# Mutating a nanobody against ferrous iron transport protein A

The target, ferrous iron transport protein A from Gammaproteobacteria: MNLGNLAAGDVAIVVKVRSQSAALVDQLAARGIHPGAQISVLRHGDPIAVALEETRWAMSKEHADHIEVSVIEAPCPT

The starting nanobody: QVQLVETGGGLVQAGGSLRLSCAASGSSFSLITMGWFRQAPGKEREFVATITSRDGNTYYADSVKGRFTISRDNGKNMVYLQMHSLKPEDTAIYYCAAYVRLRNDPLRASTYWGQGTQVTVSS

The site lies mostly on the target's strands, where hydrophobic Ile13, Val15 and Ile72 sit among polar Gln38, Ser70, Glu68 and Glu73. All structures and outcomes here come from comparing predicted complexes, not from measurement. Numbering is sequential along each chain, with no antibody scheme. Every mutation is in the nanobody and is made on the baseline, the best design so far.

## Tyrosine 99 to phenylalanine, arginine 101 to valine, serine 110 to glutamine

In CDR3, Tyr99 lies against target Ile13 and Ile72 and hydrogen-bonds to the Gly36 backbone. Arg101 rests on target Pro75, and Ser110 has no steady partner.

The predicted effect is positive, and this becomes the baseline. The pose shifts: Phe99 meets target Ile13 and Gln38, Val101 covers Val11 and Ile72, and the Gln110 backbone takes over from the binder's Ala109 in bonding to Gln38. Binder Leu107 also reaches target Ala51, Glu54 and Arg56. Better hydrophobic packing may be responsible, though no single mutation can be credited.

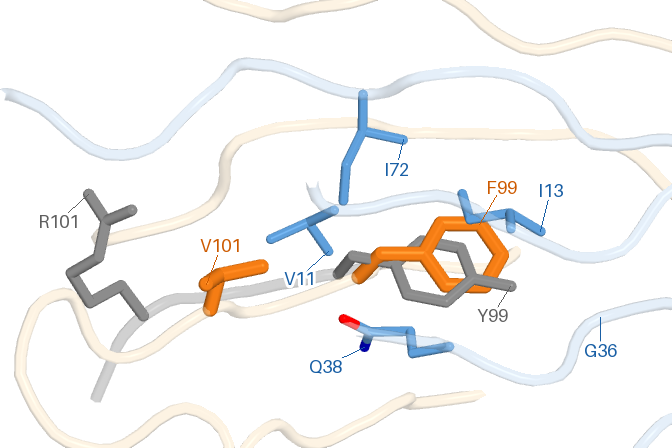
Positions 99 and 101 near target Val11, Ile13 and Ile72, with old side chains gray, new ones orange and the target blue. Each close-up shows one of several predicted models, with close polar atoms joined by dashes; only those that persist from model to model count as bonds in the text.

## Threonine 33 to isoleucine, phenylalanine 99 to asparagine, proline 106 to leucine

Thr33 in CDR1 touches target Ile72, Phe99 sits on Ile13 and Gln38, and Pro106 grazes Ser40 and Leu42.

This design is a far poorer predicted binder, with no reliable pose. Losing the aromatic ring is one plausible cause among three changes.

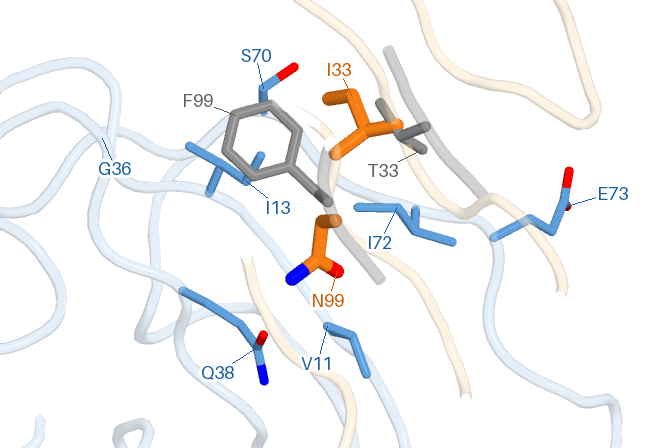
Isoleucine 33 and asparagine 99 near target Ile13 and Ile72.

## Phenylalanine 99 to tyrosine

This restores the starting residue where Phe99 contacts target Ile13 and Gln38.

The predicted effect is strongly negative, and the complex no longer settles convincingly. Tyrosine fits the starting pose, so the shifted arrangement perhaps leaves no room for its hydroxyl.

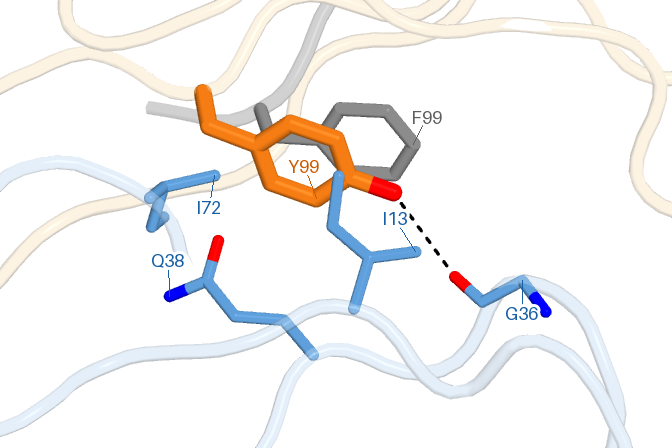
Phenylalanine 99 to tyrosine beside target Ile13, Gly36 and Gln38.

## Alanine 109 to asparagine

Ala109 in CDR3 leans on target Gln38.

The mutation is predicted to be advantageous and joins the baseline. Asn109 keeps that contact and adds a hydrogen bond to target Ser40, which a methyl group cannot offer. That bond probably explains the gain.

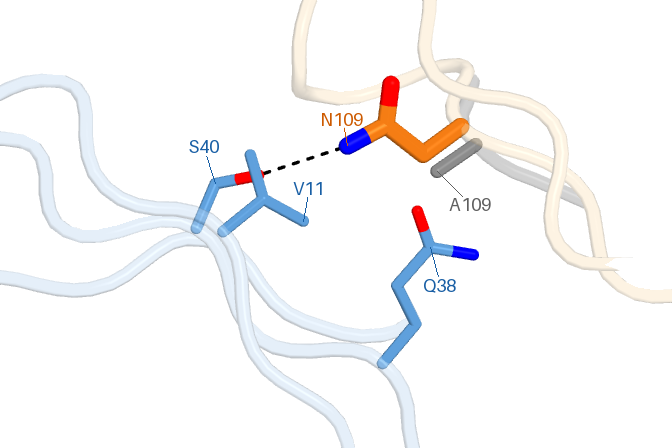
Alanine 109 to asparagine beside target Gln38 and Ser40.

## Tyrosine 59 to tryptophan

Tyr59 in CDR2 spans target Val15 and Ser70 and hydrogen-bonds to Glu68.

The result is a poorer predicted binder. Trp59 keeps only Ser70; elsewhere, binder Pro106 gains target Leu42 while binder Trp113 leaves Gly36. The larger ring apparently cannot reproduce tyrosine's combination of packing and hydrogen bonding.

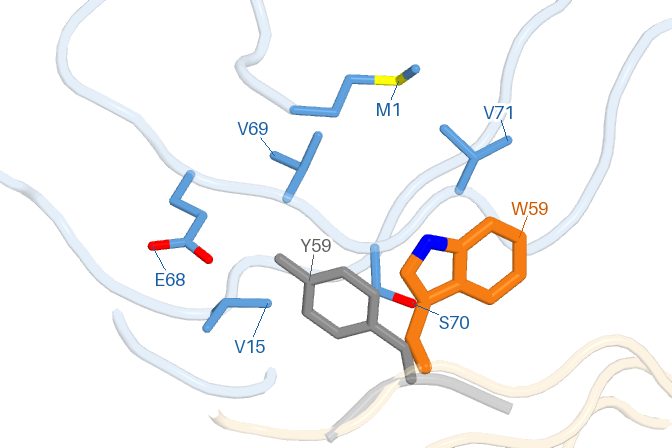
Tyrosine 59 to tryptophan near target Val15, Glu68 and Ser70.

## Threonine 111 to serine

Thr111 in CDR3 hydrogen-bonds to target Gln38.

The change is predicted to be tolerated, without improvement, so threonine stays. Ser111 makes no steady contact, suggesting that the bond contributes little in this setting.

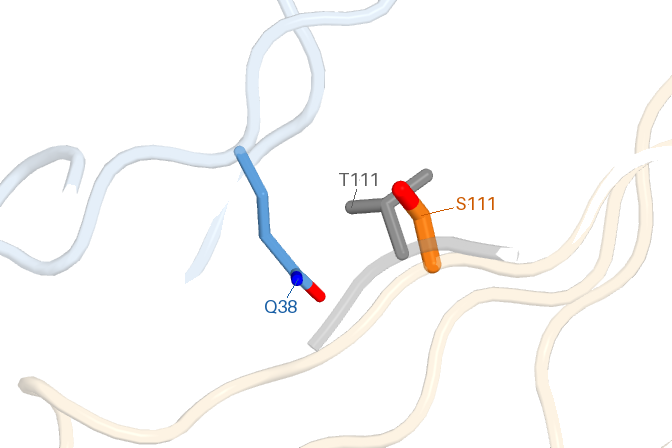
Threonine 111 to serine beside target Gln38.

## Isoleucine 32 to alanine

Ile32 in CDR1 has no lasting contact with the target.

The predicted effect is neutral, and the baseline stands. Alanine makes none either, so the interface presumably does not need this bulk.

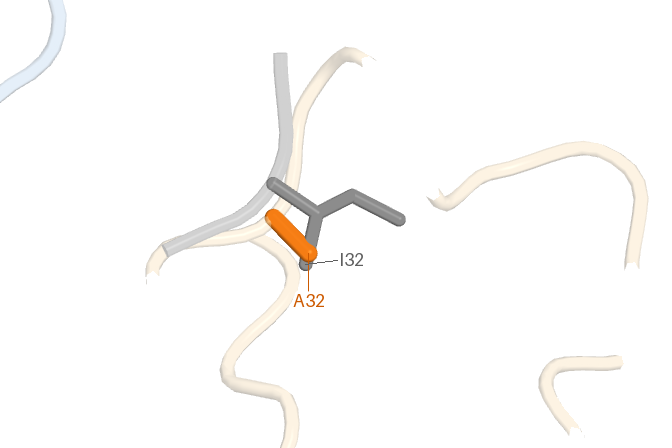
Isoleucine 32 to alanine, with no target residue close enough to draw.

## Threonine 50 to leucine, valine 101 to leucine, asparagine 109 to tyrosine

Thr50 in CDR2 hydrogen-bonds to target Ser70, and Val101 now touches Val11 and Glu73. Asn109 engages target Gln38 and Ser40.

The combination is predicted to be severely damaging, leaving no trustworthy pose. Two small hydrogen-bonding residues give way to bulky ones, so lost bonds and crowding are both possible causes.

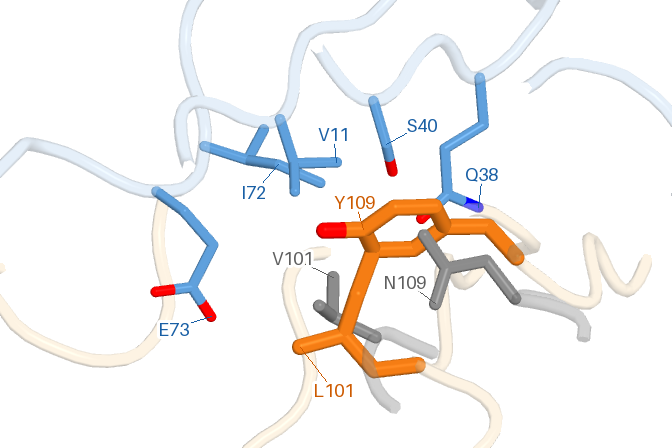
Leucine 101 and tyrosine 109 near target Val11, Gln38 and Ser40, overlaid on the earlier pose.

## Arginine 54 to serine, asparagine 109 to tyrosine, threonine 111 to valine

Arg54 in CDR2 only brushes target Pro77, while Asn109 and Thr111 bond to Ser40 and Gln38, respectively.

The predicted effect is sharply negative, and the binder's placement is uncertain. Tyr109 is shared with the previous design, which makes it suspect, although valine also removes the hydroxyl at 111.

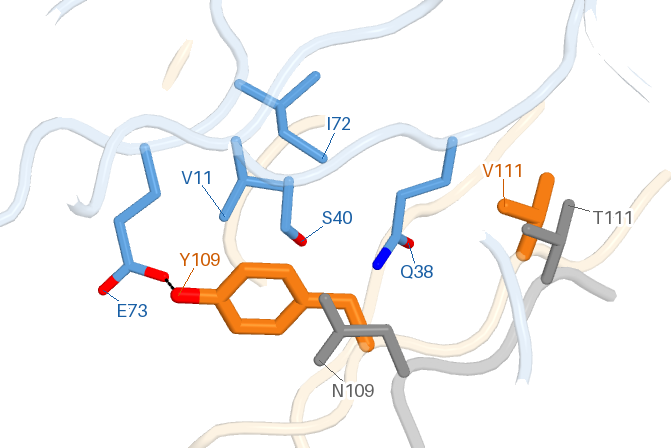
Tyrosine 109 and valine 111 near target Gln38 and Ser40.

## Tyrosine 59 to aspartate, valine 101 to aspartate, leucine 107 to arginine

Tyr59 contacts target Val15, Ser70 and Glu68, and Val101 contacts Val11 and Glu73. Leu107 in CDR3 nestles against target Ala51, Glu54, Thr55 and Arg56.

This is a much poorer predicted binder. Asp59 bonds to target Ser70, but Asp101 barely reaches the surface and Arg107 retains only Glu54. Charges probably substitute badly for this packing, especially with both aspartates near target glutamates.

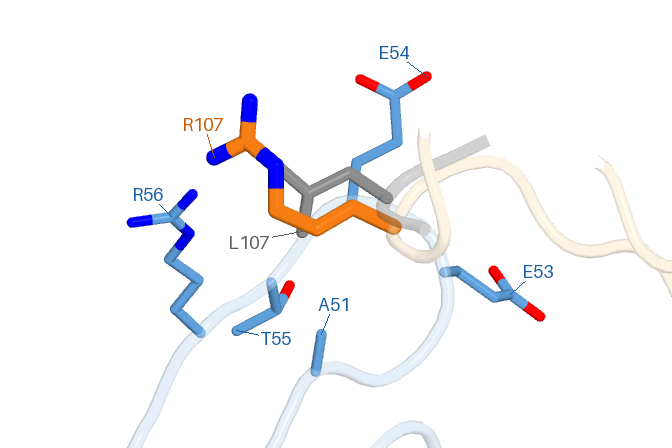
Leucine 107 to arginine among target Ala51, Glu54, Thr55 and Arg56.

## Threonine 33 to valine

Thr33 sits against target Ile72.

The swap is predicted to be damaging. Val33 still touches Ile72, but binder Val101 loses target Glu73, which binder Arg54 and Asp55 now approach. Repulsion between Asp55 and Glu73 may contribute.

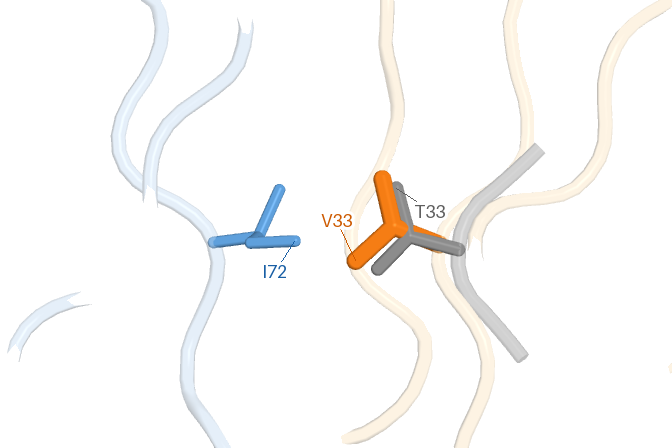
Threonine 33 to valine beside target Ile72.

## Aspartate 55 to glycine, valine 101 to arginine, asparagine 109 to alanine

Asp55 in CDR2 has no steady partner in the baseline. Val101 touches target Val11 and Glu73, and Asn109 holds Gln38 and Ser40.

The predicted effect is heavily negative. The pose moves, with Arg101 stretching across target Val11, Ile72, Ala74 and Pro75. Ala109 bonds through its backbone to target Gln38, and Leu107 likewise to Ser40. However, Tyr59 loses target Glu68 and Leu107 loses Ala51 and Glu54, which seems to outweigh the new contacts.

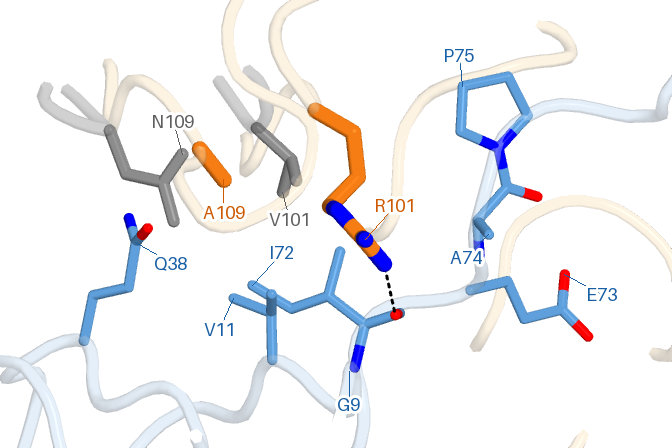
Arginine 101 and alanine 109 near target Val11, Gln38, Ile72 and Pro75.

## Phenylalanine 99 to threonine

Phe99 rests on target Ile13.

The mutation is predicted to be very damaging, and no dependable pose emerges. Threonine is probably too short and polar to replace the ring on this hydrophobic surface.

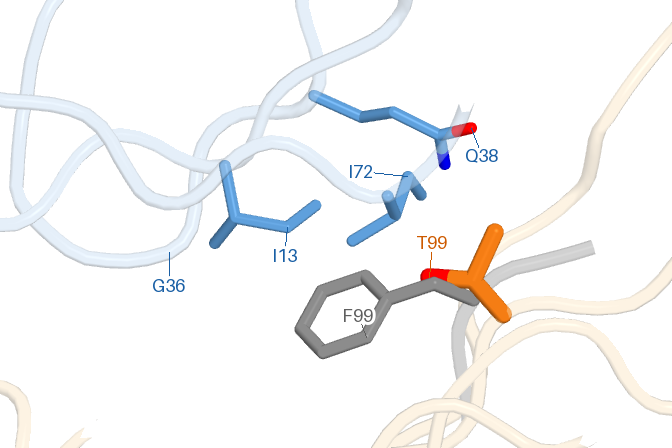
Phenylalanine 99 to threonine near target Ile13 and Ile72, overlaid on the earlier pose.

## Arginine 54 to tryptophan, tyrosine 59 to lysine, valine 101 to phenylalanine

Arg54 skims target Pro77, Tyr59 engages Val15, Ser70 and Glu68, and Val101 meets Val11 and Glu73.

Together these give a far poorer predicted binder. Trp54 finds target Ala74 and Pro75, and Lys59 forms a salt bridge with Glu68. Yet Lys59 gives up target Val15, Phe101 keeps only Val11, and binder Phe47 leaves Ser70. The gains apparently cannot repay the lost packing.

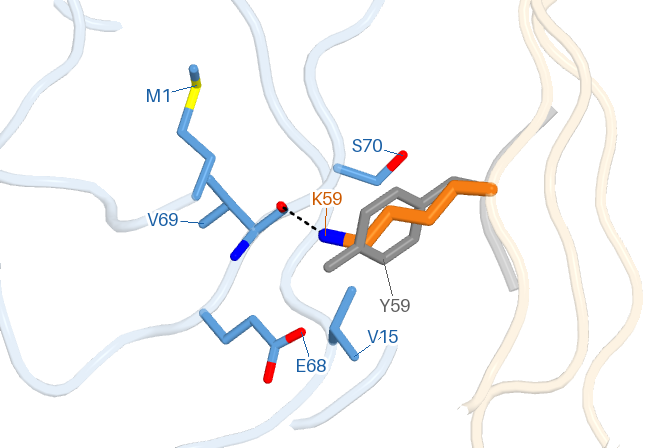
Tyrosine 59 to lysine near target Val15, Glu68 and Ser70.

## Leucine 107 to isoleucine

Leu107 lies against target Ala51, Glu54, Thr55 and Arg56.

The exchange is predicted to be tolerated but brings no advantage, so leucine remains. Ile107 keeps all these neighbors and adds a backbone hydrogen bond to target Glu54. Either aliphatic shape seems to fit.

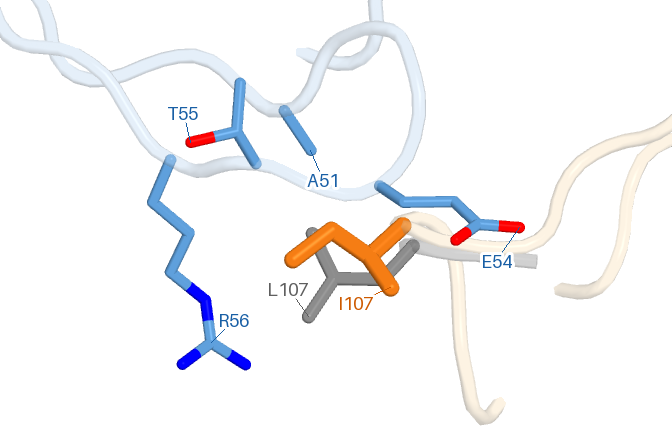
Leucine 107 to isoleucine among target Ala51, Glu54, Thr55 and Arg56.

## Leucine 31 to isoleucine, isoleucine 32 to alanine, threonine 33 to glycine

Of these CDR1 residues, only Thr33 steadily touches the target, at Ile72.

The design is a better predicted binder, and all three mutations enter the baseline. Ile31 and Gly33 have no steady partners, and Ala32 grazes target Ile72 and Glu73. Binder Thr52 now rests on Ile72, while Val101 loses Glu73. A slimmer loop may let CDR2 settle closer, though Ala32 alone was neutral and the other changes are not isolated.

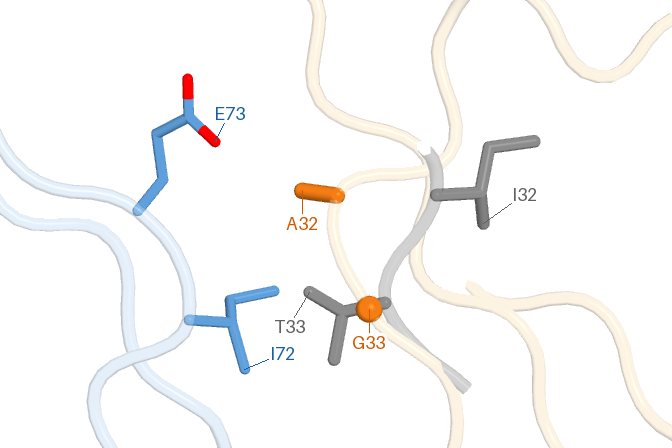
Alanine 32 and glycine 33 near target Ile72 and Glu73.

## Threonine 52 to aspartate

Thr52 in CDR2 contacts target Ile72.

The predicted effect is negligible, and threonine is retained. Asp52 keeps the contact, binder Arg54 bonds to the backbone of target Ala74, and Val101 regains Glu73. The contacts do not explain why these additions bring no benefit.

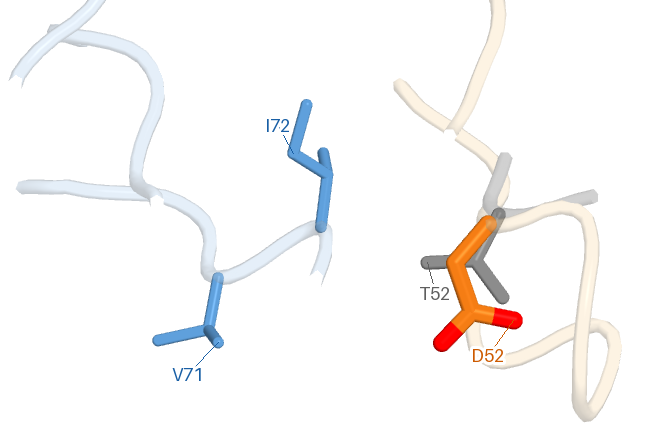
Threonine 52 to aspartate beside target Val71 and Ile72.

## Threonine 111 to serine, with Ile31, Ala32 and Gly33 present

Thr111 still hydrogen-bonds to target Gln38.

Here the mutation is predicted to be advantageous and is carried forward. Ser111 keeps the bond, while binder Val101 reaches target Glu73 and binder Pro106 settles on Leu42. The same mutation was neutral earlier, so its value appears to depend on the surrounding loops.

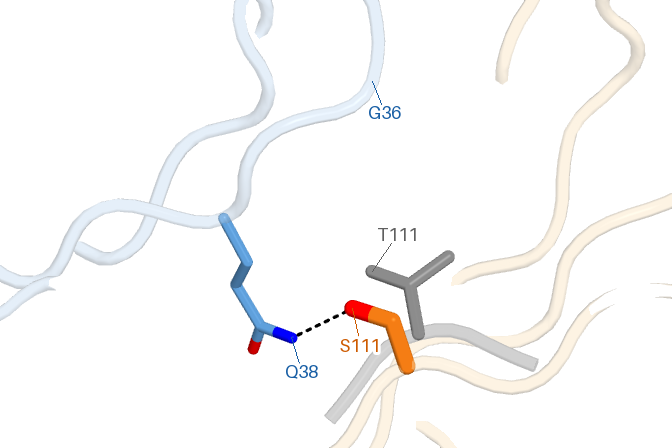
Threonine 111 to serine near target Gly36 and Gln38.

## Glycine 33 to isoleucine, tyrosine 59 to histidine, asparagine 109 to phenylalanine

Gly33 just grazes target Ile72. Tyr59 covers target Val15 and Ser70 and bonds to Glu68 and the Met1 backbone, while Asn109 bonds to Ser40.

The predicted effect is strongly negative, with no credible pose. Added bulk at 33 or disrupted hydrogen bonds at 59 and 109 could each contribute.

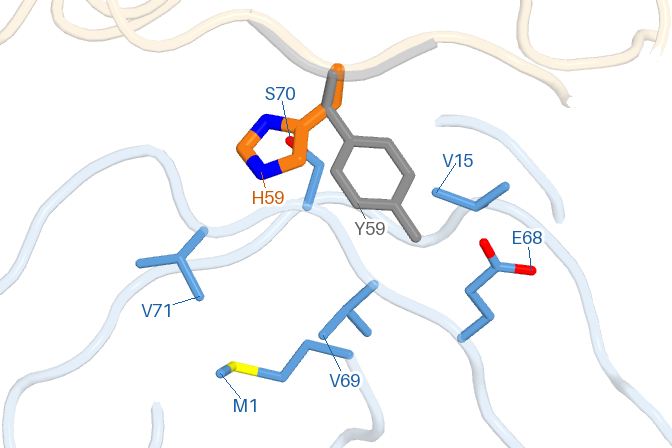
Tyrosine 59 to histidine near target Met1, Val15 and Glu68, overlaid on the earlier pose.

## The best design and what the target favors

The best design carries Ile31, Ala32, Gly33, Phe99, Val101, Asn109, Gln110 and Ser111. It is a far better predicted binder than the start, with a confidently modelled interface.

Its sequence: QVQLVETGGGLVQAGGSLRLSCAASGSSFSIAGMGWFRQAPGKEREFVATITSRDGNTYYADSVKGRFTISRDNGKNMVYLQMHSLKPEDTAIYYCAAFVVLRNDPLRNQSYWGQGTQVTVSS

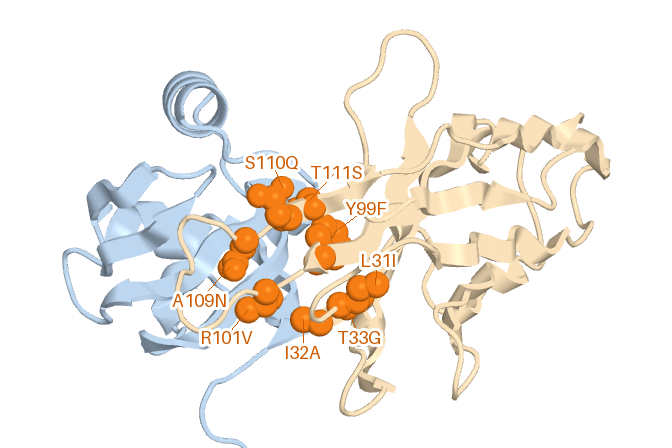
The final complex, target pale blue and binder pale orange, with mutated side chains as orange spheres.

The predictions favor hydrophobic CDR3 side chains: phenylalanine at 99 over target Ile13 and Ile72, a compact valine at 101 on Val11, and leucine or isoleucine at 107 against Ala51 and Glu54 through Arg56. They also favor small polar partners, with Asn109 for target Ser40, Ser111 for Gln38 and Thr50 for Ser70. Tyr59 supplies both a ring for target Val15 and a hydroxyl for Glu68. Binder Asp62 and Arg103 form modelled salt bridges with target Arg18 and Glu73, respectively, though neither position is varied.

In this pose, the predictions argue against tyrosine or small polar residues at 99, replacing Tyr59, and hydrophobic side chains at 33. Aromatics at 109, bulk at 101 and charges at 101 or 107 also look best avoided, although that evidence comes only from combined mutations.